A phenylalanine juts from a helix in the middle of this binding site, where two helices of a 78-residue minibinder close around it. It belongs to our target, a TnsA endonuclease N-terminal domain-containing protein from Candidatus Woesearchaeota archaeon.

Target sequence: MYSIKSSKGTYKGNIGEFMFAQACKYVFITKFHGRHKYFPVIQKYLTEQQKEFLFTNWYSIDAIEVKFNEGVFLYEIKTQSHLNYRLPNWKPKATERSIKIYKEAKKLGFSVKLAIVELYNNWEYDIVIDDFSENLVCIDKAKKYDSAYSF

Starting binder: MKNSELDKLYKEKNKVLSELLELIQEVKQAKYTGDPESFKKKVSKALKRASKIAKKSGDGYLVDILIAFIEFYFFESK

Computed backbone of the complex, before any changes:
Amino acid sequence: MYSIKSSKGTYKGNIGEFMFAQACKYVFITKFHGRHKYFPVIQKYLTEQQKEFLFTNWYSIDAIEVKFNEGVFLYEIKTQSHLNYRLPNWKPKATERSIKIYKEAKKLGFSVKLAIVELYNNWEYDIVIDDFSENLVCIDKAKKYDSAYSF
Amino acid sequence: MKNSELDKLYKEKNKVLSELLELIQEVKQAKYTGDPESFKKKVSKALKRASKIAKKSGDGYLVDILIAFIEFYFFESK
Repeated sequence: MYSIKSSKGTYKGNIGEFMFAQACKYVFITKFHGRHKYFPVIQKYLTEQQKEFLFTNWYSIDAIEVKFNEGVFLYEIKTQSHLNYRLPNWKPKATERSIKIYKEAKKLGFSVKLAIVELYNNWEYDIVIDDFSENLVCIDKAKKYDSAYSF
Repeated sequence: MKNSELDKLYKEKNKVLSELLELIQEVKQAKYTGDPESFKKKVSKALKRASKIAKKSGDGYLVDILIAFIEFYFFESK
């Protein structure tokens, strides 16, 4: 099943998701790790309300992590490149719909995080994990990519 | 062990990611250091291998990841 995020994805986003999946043992990228195979196992770590939510919203979430003794974490992944452009004052952006989904996840007891993958020269990268914040720039789904910097 | 099902998912994920990382490293080693035709041949070979991995795993996005690495690091970076 497609994520309602663009099926085309940016090259930068695909790299960031790959890097994040490689960096953490029990992190699964919903675009790559399909619900049919991964949900039956992951659901064993969820409450009944969490099961219904995650099954319904699998492809609207970028990544899922199982942390022993800490529960199940949901991630929005944003990838920033430092290779070809300077992007002063870059801030992560999310749609109103995406923010609503993650707010509901928090109400259901999920830990919700923002993973920022920073890409550098020489194939280097860093991952910065922060709490998912309502301070994210909310963008109208009809008004995309006001920034001149993209993939 | 209590988490054996989760470990099976990890091992499958890790196997696919490791195979893809190997292909990415092959392309990285081939970039710009040699003859352009040699680089082109190595990219073509890596894409064919990624297609085989994608067919076996059932996930076509694996080829898209390799293409993303090639385009981003080879054509978008200095």

Every structure and binding outcome here is a prediction, with no experimental measurement behind it.

That phenylalanine is the target's Phe18. The binder's helix 1 runs past it on the way from target Tyr45 to Trp123, while helix 3 lies over target Phe32, Tyr11, Ile15 and Leu83. In each round, a script mutates the best design so far, which we call the reference, and we compare the two.

Round 1 is Y10A+G60E+I65V. Binder Tyr10, in helix 1, rests on target Lys25 and Tyr26, and binder Ile65, in helix 3, on target Phe18 and Phe32. The loop glycine has no lasting partner. Against the target, the trio makes for a better predicted binder and becomes the reference. The alanine and valine keep their predecessors' partners, and the glutamate finds none. Smaller side chains may let the helices settle more comfortably, but we cannot credit any one mutation.

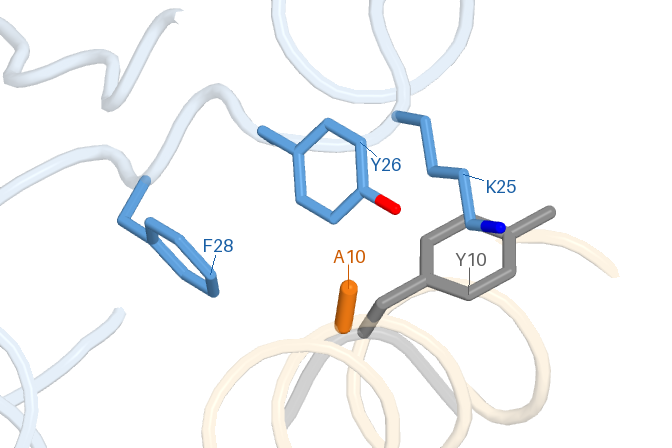
Y10A is shown with the old side chain in gray, the new one in orange, and target Lys25, Tyr26 and Phe28 in blue. Here and below, any dashes link polar atoms that lie close in one sampled model; the text follows the consensus of the predictions, so the two can differ.

Round 2 tries A68I in helix 3, where the alanine touches target Tyr11. Given this mutation, we would expect diminished binding, so the reference stands. Isoleucine also reaches target Asn14 and Ile15, but binder Ile24 loses target Phe18. A bulky, branched side chain may wedge the surfaces apart even as it gains neighbors.

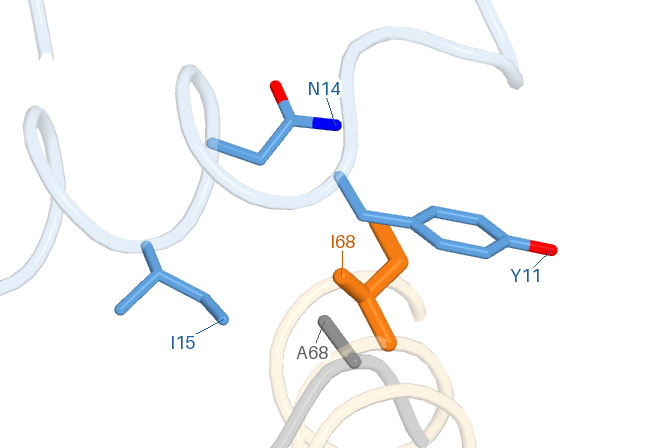
A68I appears beside target Tyr11, Asn14 and Ile15.

Round 3 is L6K+F69H+E71R. In helix 1, binder Leu6 nestles among target Tyr26, Phe28, Val41, Tyr45, Val66 and Phe68. In helix 3, Phe69 meets target Ile15, Phe18, Met19 and Trp123, and the glutamate meets target Tyr11. If we introduce all three, we see far looser predicted binding. The binder can no longer be placed reliably, so there are no new contacts to read. Putting charge and polarity into two greasy patches is a likely cause.

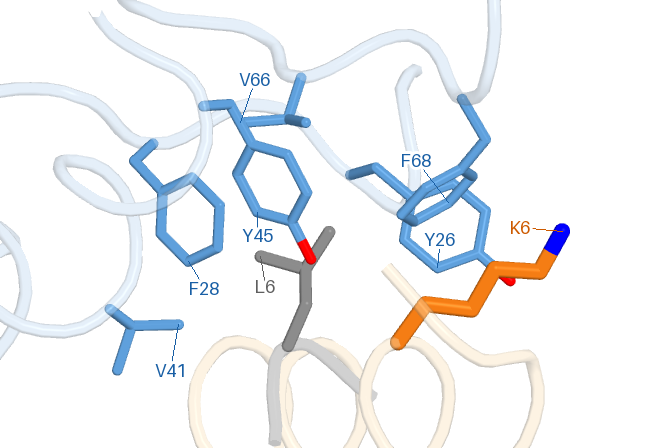
L6K is drawn with target Tyr26, Phe28, Val41, Tyr45, Val66 and Phe68.

Round 4 brings K13Q+L21V+E71V. Binder Lys13, in helix 1, hydrogen-bonds to the target backbone at Ala21, Cys24, Lys25 and Val27 and lies against Phe28 and His33. Binder Leu21 touches target Phe18 and Gln22, and binder Glu71 touches target Tyr11. The set is expected to weaken binding greatly. Glutamine keeps only the target's Val27 and His33, while the valines retain Phe18 and Tyr11 respectively. Lysine's ammonium group suits a cluster of backbone carbonyls, so its loss is our leading suspect.

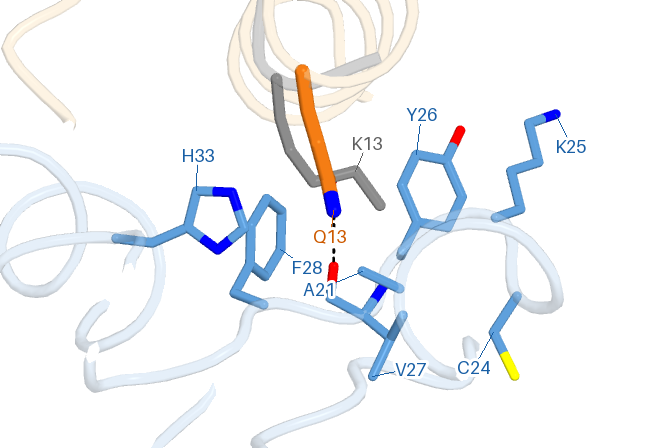
K13Q is shown with target Ala21, Cys24, Lys25, Val27 and His33.

Round 5 makes E71Q alone, at the helix 3 glutamate that leans on target Tyr11. This variant is modelled to be about as good a binder as the reference, which we keep. Glutamine holds the same contact, suggesting that the charge matters little. New contacts nearby, including a hydrogen bond from binder Glu76 to target Tyr11, bring no evident benefit.

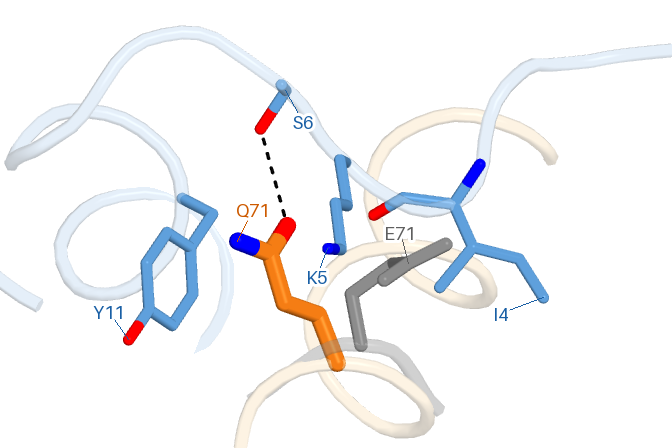
E71Q appears with target Ile4, Lys5, Ser6 and Tyr11.

Round 6, K13E+Y61D, changes the backbone-binding lysine and a helix 3 tyrosine that rests on target Phe32. Where these mutations are made, predicted affinity falls steeply. The glutamate hydrogen-bonds to target His33 and Tyr38 but makes none of the backbone bonds, and the aspartate only grazes target Lys31 and Phe32. A carboxylate cannot donate hydrogen bonds to carbonyls, which probably hurts, and losing the aromatic ring may add to the cost.

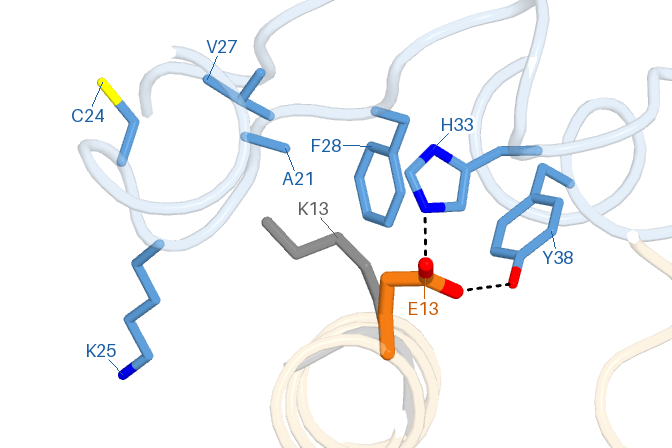
K13E is drawn among target Ala21, Cys24, Lys25, Val27, His33 and Tyr38.

Round 7 returns to the alanine beside target Tyr11 with A68S. This makes for a better predicted binder, and we carry it forward. Serine keeps that contact and hydrogen-bonds to target Asn14. Elsewhere, binder Lys28 bonds to the backbone of target Asn122, and binder Ser57 and Asp59 engage target Lys37. Taking serine and isoleucine together, we infer a tight space that accepts a small polar group.

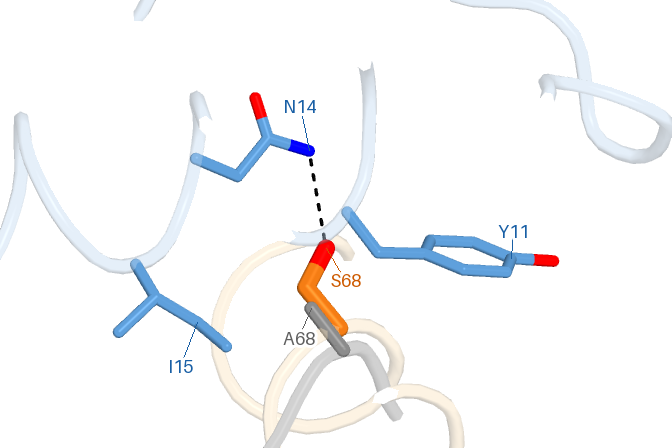
A68S appears beside target Tyr11, Asn14 and Ile15.

Round 8 is L9N+D59N+F72R. Leu9, in binder helix 1, touches target Phe28, Tyr38 and Val41, and the loop aspartate bonds to target Lys37 and Tyr38. Phe72, in helix 3, sits among target Lys12, Ile15, Ser81, Leu83 and Leu119. Given these mutations, we would expect greatly diminished binding. Arginine hydrogen-bonds to target Ser81 and Asn121 but abandons the leucines. Binder Asn9 loses target Val41, and binder Asn59 trades its salt bridge for contact with target Phe32. The new polar bonds apparently cannot repay those losses.

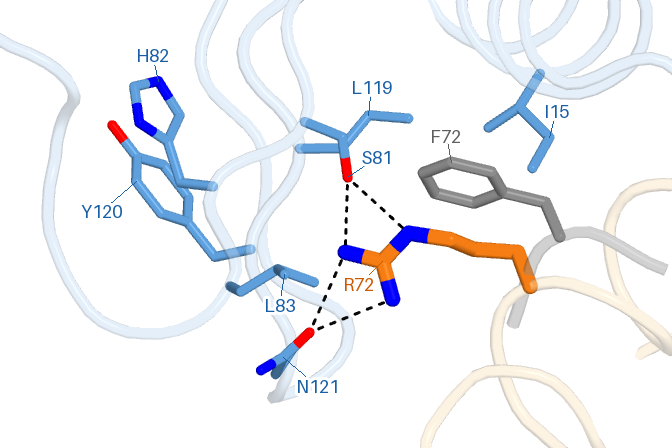
F72R is shown with target Ile15, Ser81, Leu83, Leu119 and Asn121.

Round 9, K13P+K28E, replaces two helix 1 lysines. The first grips the target backbone around Cys24, and the second touches target Asn122 and Trp123. If we introduce the pair, modelled binding is far looser, and no trustworthy arrangement of the complex emerges. Proline removes the ammonium group and tends to break helices, so it is a plausible cause, though the charge reversal may contribute.

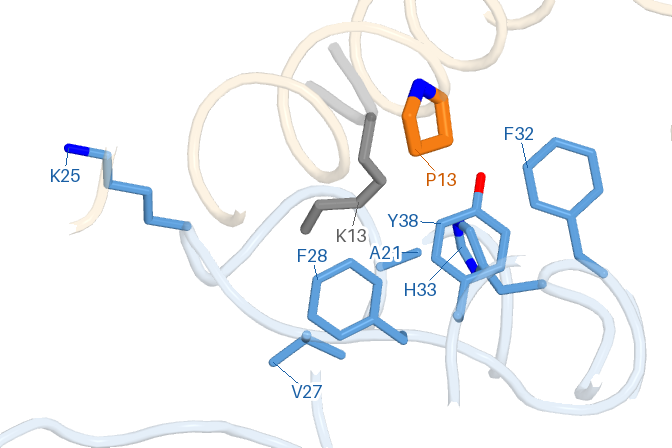
K13P is drawn with target Ala21, Lys25, Val27, Phe28 and His33.

Round 10 tries L21I+S57Y. The helix 1 leucine touches target Phe18, and the helix 2 serine bonds through its backbone to target Lys37. The pair is expected to weaken binding. Isoleucine meets target Phe18 and Gln22, while tyrosine merely brushes Lys37. The lost hydrogen bond or a shift in helix 1 could be responsible, and we cannot separate them.

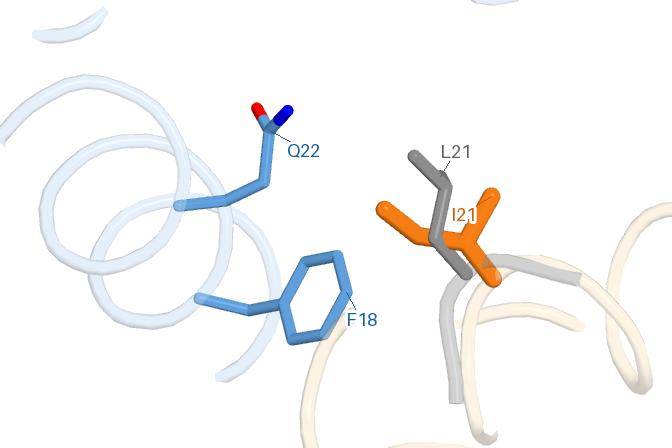
L21I appears beside target Phe18 and Gln22.

Round 11 is M1G+L17G. The binder's first residue touches target Tyr45, and its Leu17, in helix 1, lies on target Phe18, Ala21 and Gln22. This variant is predicted to be a better binder than the reference and replaces it. Neither glycine makes much contact, but binder Asn14 and Ser18 now hydrogen-bond to target Gln22, and binder Asp7 forms a salt bridge with target Lys25. Glycine usually destabilizes a helix, and some packing is lost. Perhaps removing the leucine lets the helix move closer, although neither mutation is tested alone.

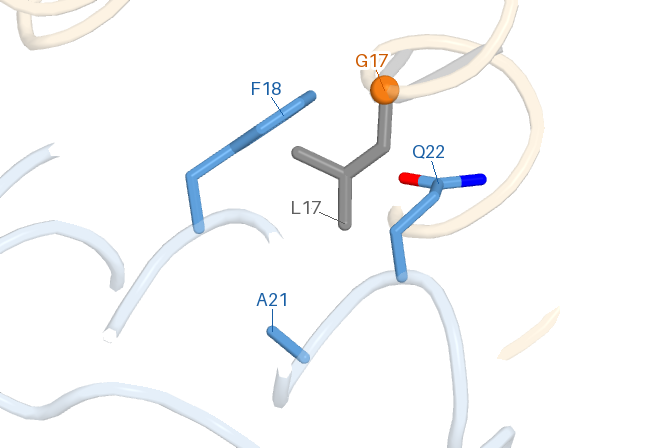
L17G is shown with target Phe18, Ala21 and Gln22.

Round 12 brings K40E+G58D+F69L. The helix 2 lysine and loop glycine have no regular partners, while binder Phe69 meets target Ile15, Phe18, Met19 and Trp123. Where these mutations are made, computed affinity slips. The glutamate stays clear of the target, the aspartate hydrogen-bonds to target His36, and the leucine retains only Ile15. Leucine is hydrophobic but probably too small to span this patch.

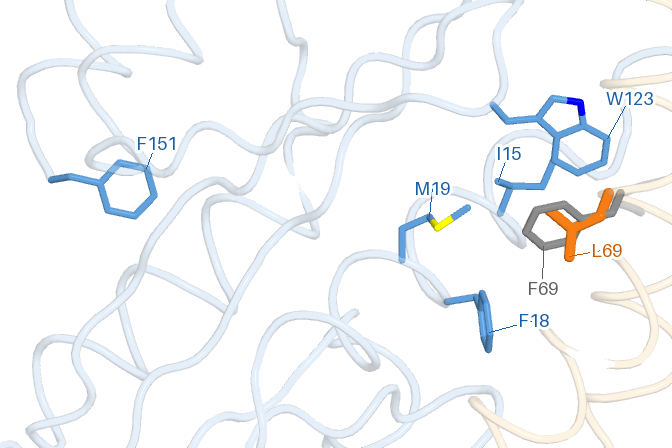
F69L is drawn with target Ile15, Phe18, Met19 and Trp123.

Round 13 isolates K40E, at the helix 2 lysine that lies off the interface. It makes for an essentially unchanged predicted binder, and the reference stays. Glutamate finds no target partner either, so it is unlikely to explain the previous result.

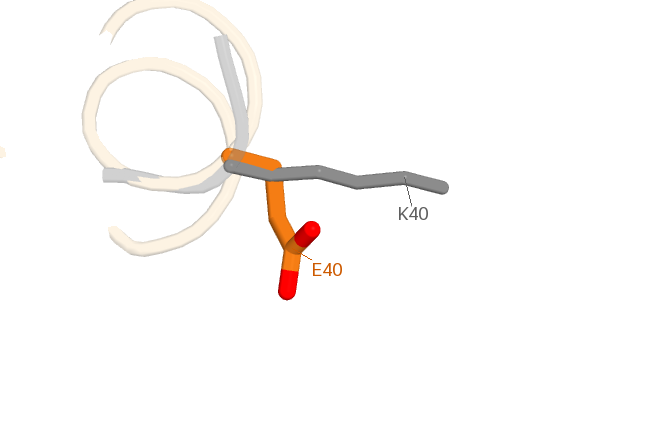
K40E is shown with no target residue near enough to draw.

Round 14 is E71Q+F74V, at helix 3 residues touching target Tyr11 and Trp123 respectively. Given the pair, we would expect practically unaltered binding, and we do not adopt it. Both replacements keep those partners, suggesting that binder position 74 can do without a ring.

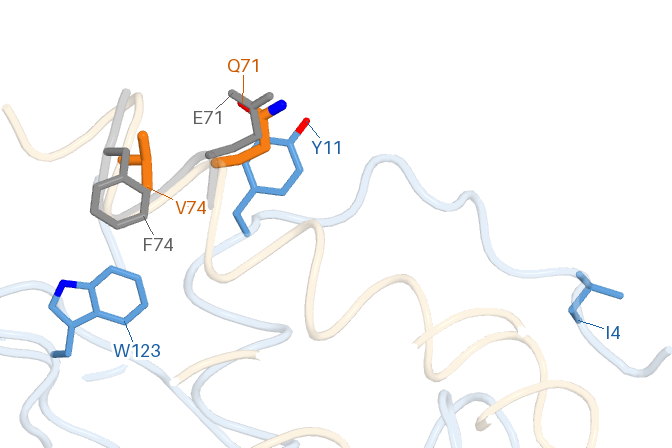
E71Q+F74V appears with target Ile4, Tyr11 and Trp123.

Round 15 tries D64E, at a helix 3 aspartate that skims target Tyr2 and Asn14. If we introduce it, predicted binding holds about steady, so the reference remains. The longer glutamate only skims target Ser6 and Asn14, and presumably stays too peripheral to matter.

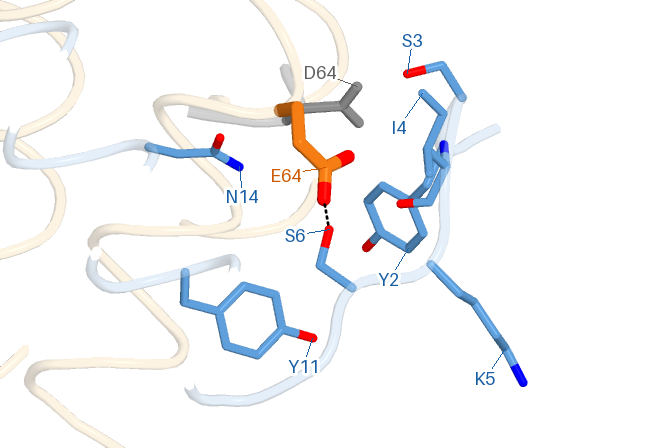
D64E is drawn with target Tyr2, Ser6, Tyr11 and Asn14.

Round 16 is N3D+L9M+F72D. In helix 1, the asparagine bonds to target Tyr45 and touches Phe68, and the leucine meets target Lys37, Tyr38 and Val41. Binder Phe72 fills the pocket that includes target Leu83 and Leu119. The set is expected to weaken binding. Binder Asp3 preserves its predecessor's contacts, and methionine exchanges target Lys37 for Phe28. Binder Asp72 gains a salt bridge to target Lys12 and a hydrogen bond to Trp123 but loses the leucines. As with arginine, vacating this pocket is the likely cost.

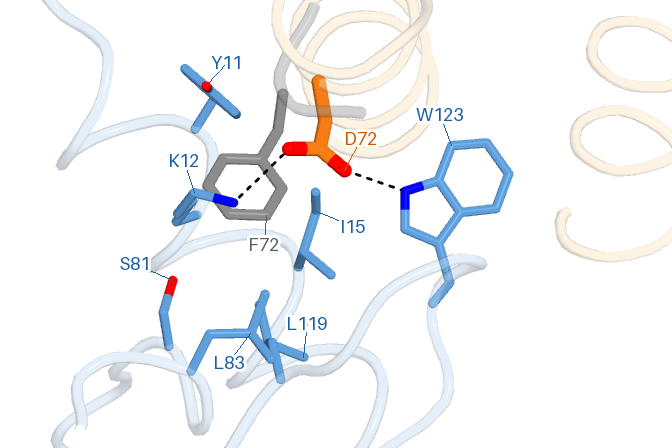
F72D is shown among target Lys12, Ile15, Leu83, Leu119 and Trp123.

Round 17 isolates G58D, at the loop glycine with no lasting target contact. Where it is made, predicted affinity is roughly preserved, and the reference is retained. The aspartate again bonds to target His36, to no apparent advantage. Since K40E and G58D are each neutral alone, F69L is the probable source of the loss in round 12.

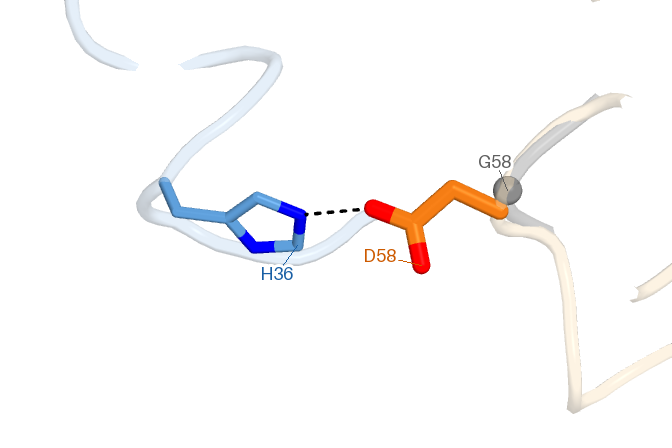
G58D appears beside target His36.

Round 18 applies E71Q to the current reference, whose glutamate still touches target Tyr11. The variant is predicted to bind about as well as the reference and is not adopted. Glutamine keeps the contact, again suggesting that the charge is dispensable.

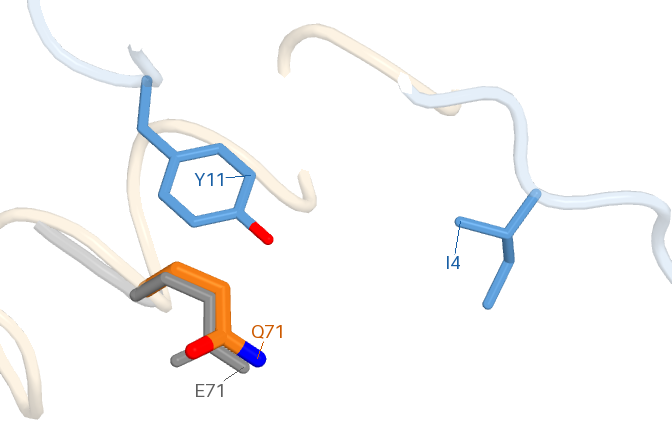
E71Q is drawn with target Ile4 and Tyr11.

The best design is therefore the one from round 11, carrying M1G+Y10A+L17G+G60E+I65V+A68S. It is predicted to bind far better than the starting binder, with a confidently modelled interface.

Final binder: GKNSELDKLAKEKNKVGSELLELIQEVKQAKYTGDPESFKKKVSKALKRASKIAKKSGDEYLVDVLISFIEFYFFESK

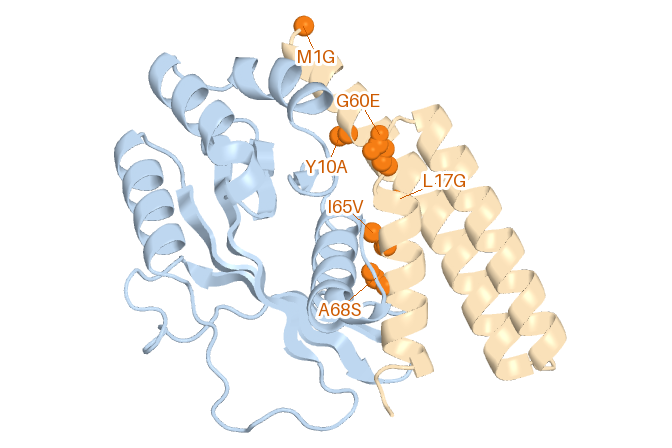
The whole final complex shows the target in pale blue and the binder in pale orange, with side chains that differ from the start as orange spheres.

On binder helix 1, the predictions favor a leucine at position 6, among target Tyr26, Phe28 and Tyr45, and a lysine at 13 to donate hydrogen bonds to the target backbone. Every variant lacking either fares far worse, although each also carries other mutations. Small residues at 10 and 17, like valine at 65, belong to favored combinations and may allow a closer fit.

On helix 3, the predictions favor phenylalanine at 69, reaching target Phe18 and Trp123, and at 72, against target Leu83 and Leu119. The clearest single gain is serine at 68, whose small polar side chain can reach target Asn14. Binder positions 40, 58, 64 and 74 tolerate the replacements tried, and 71 accepts glutamine.

The predictions argue against bulk at binder position 68, a smaller side chain at 69, charge at 6 or 72, and removal of Lys13. They favor adding polar contacts while keeping the main hydrophobic pockets filled and the lysine's hold on the target backbone intact.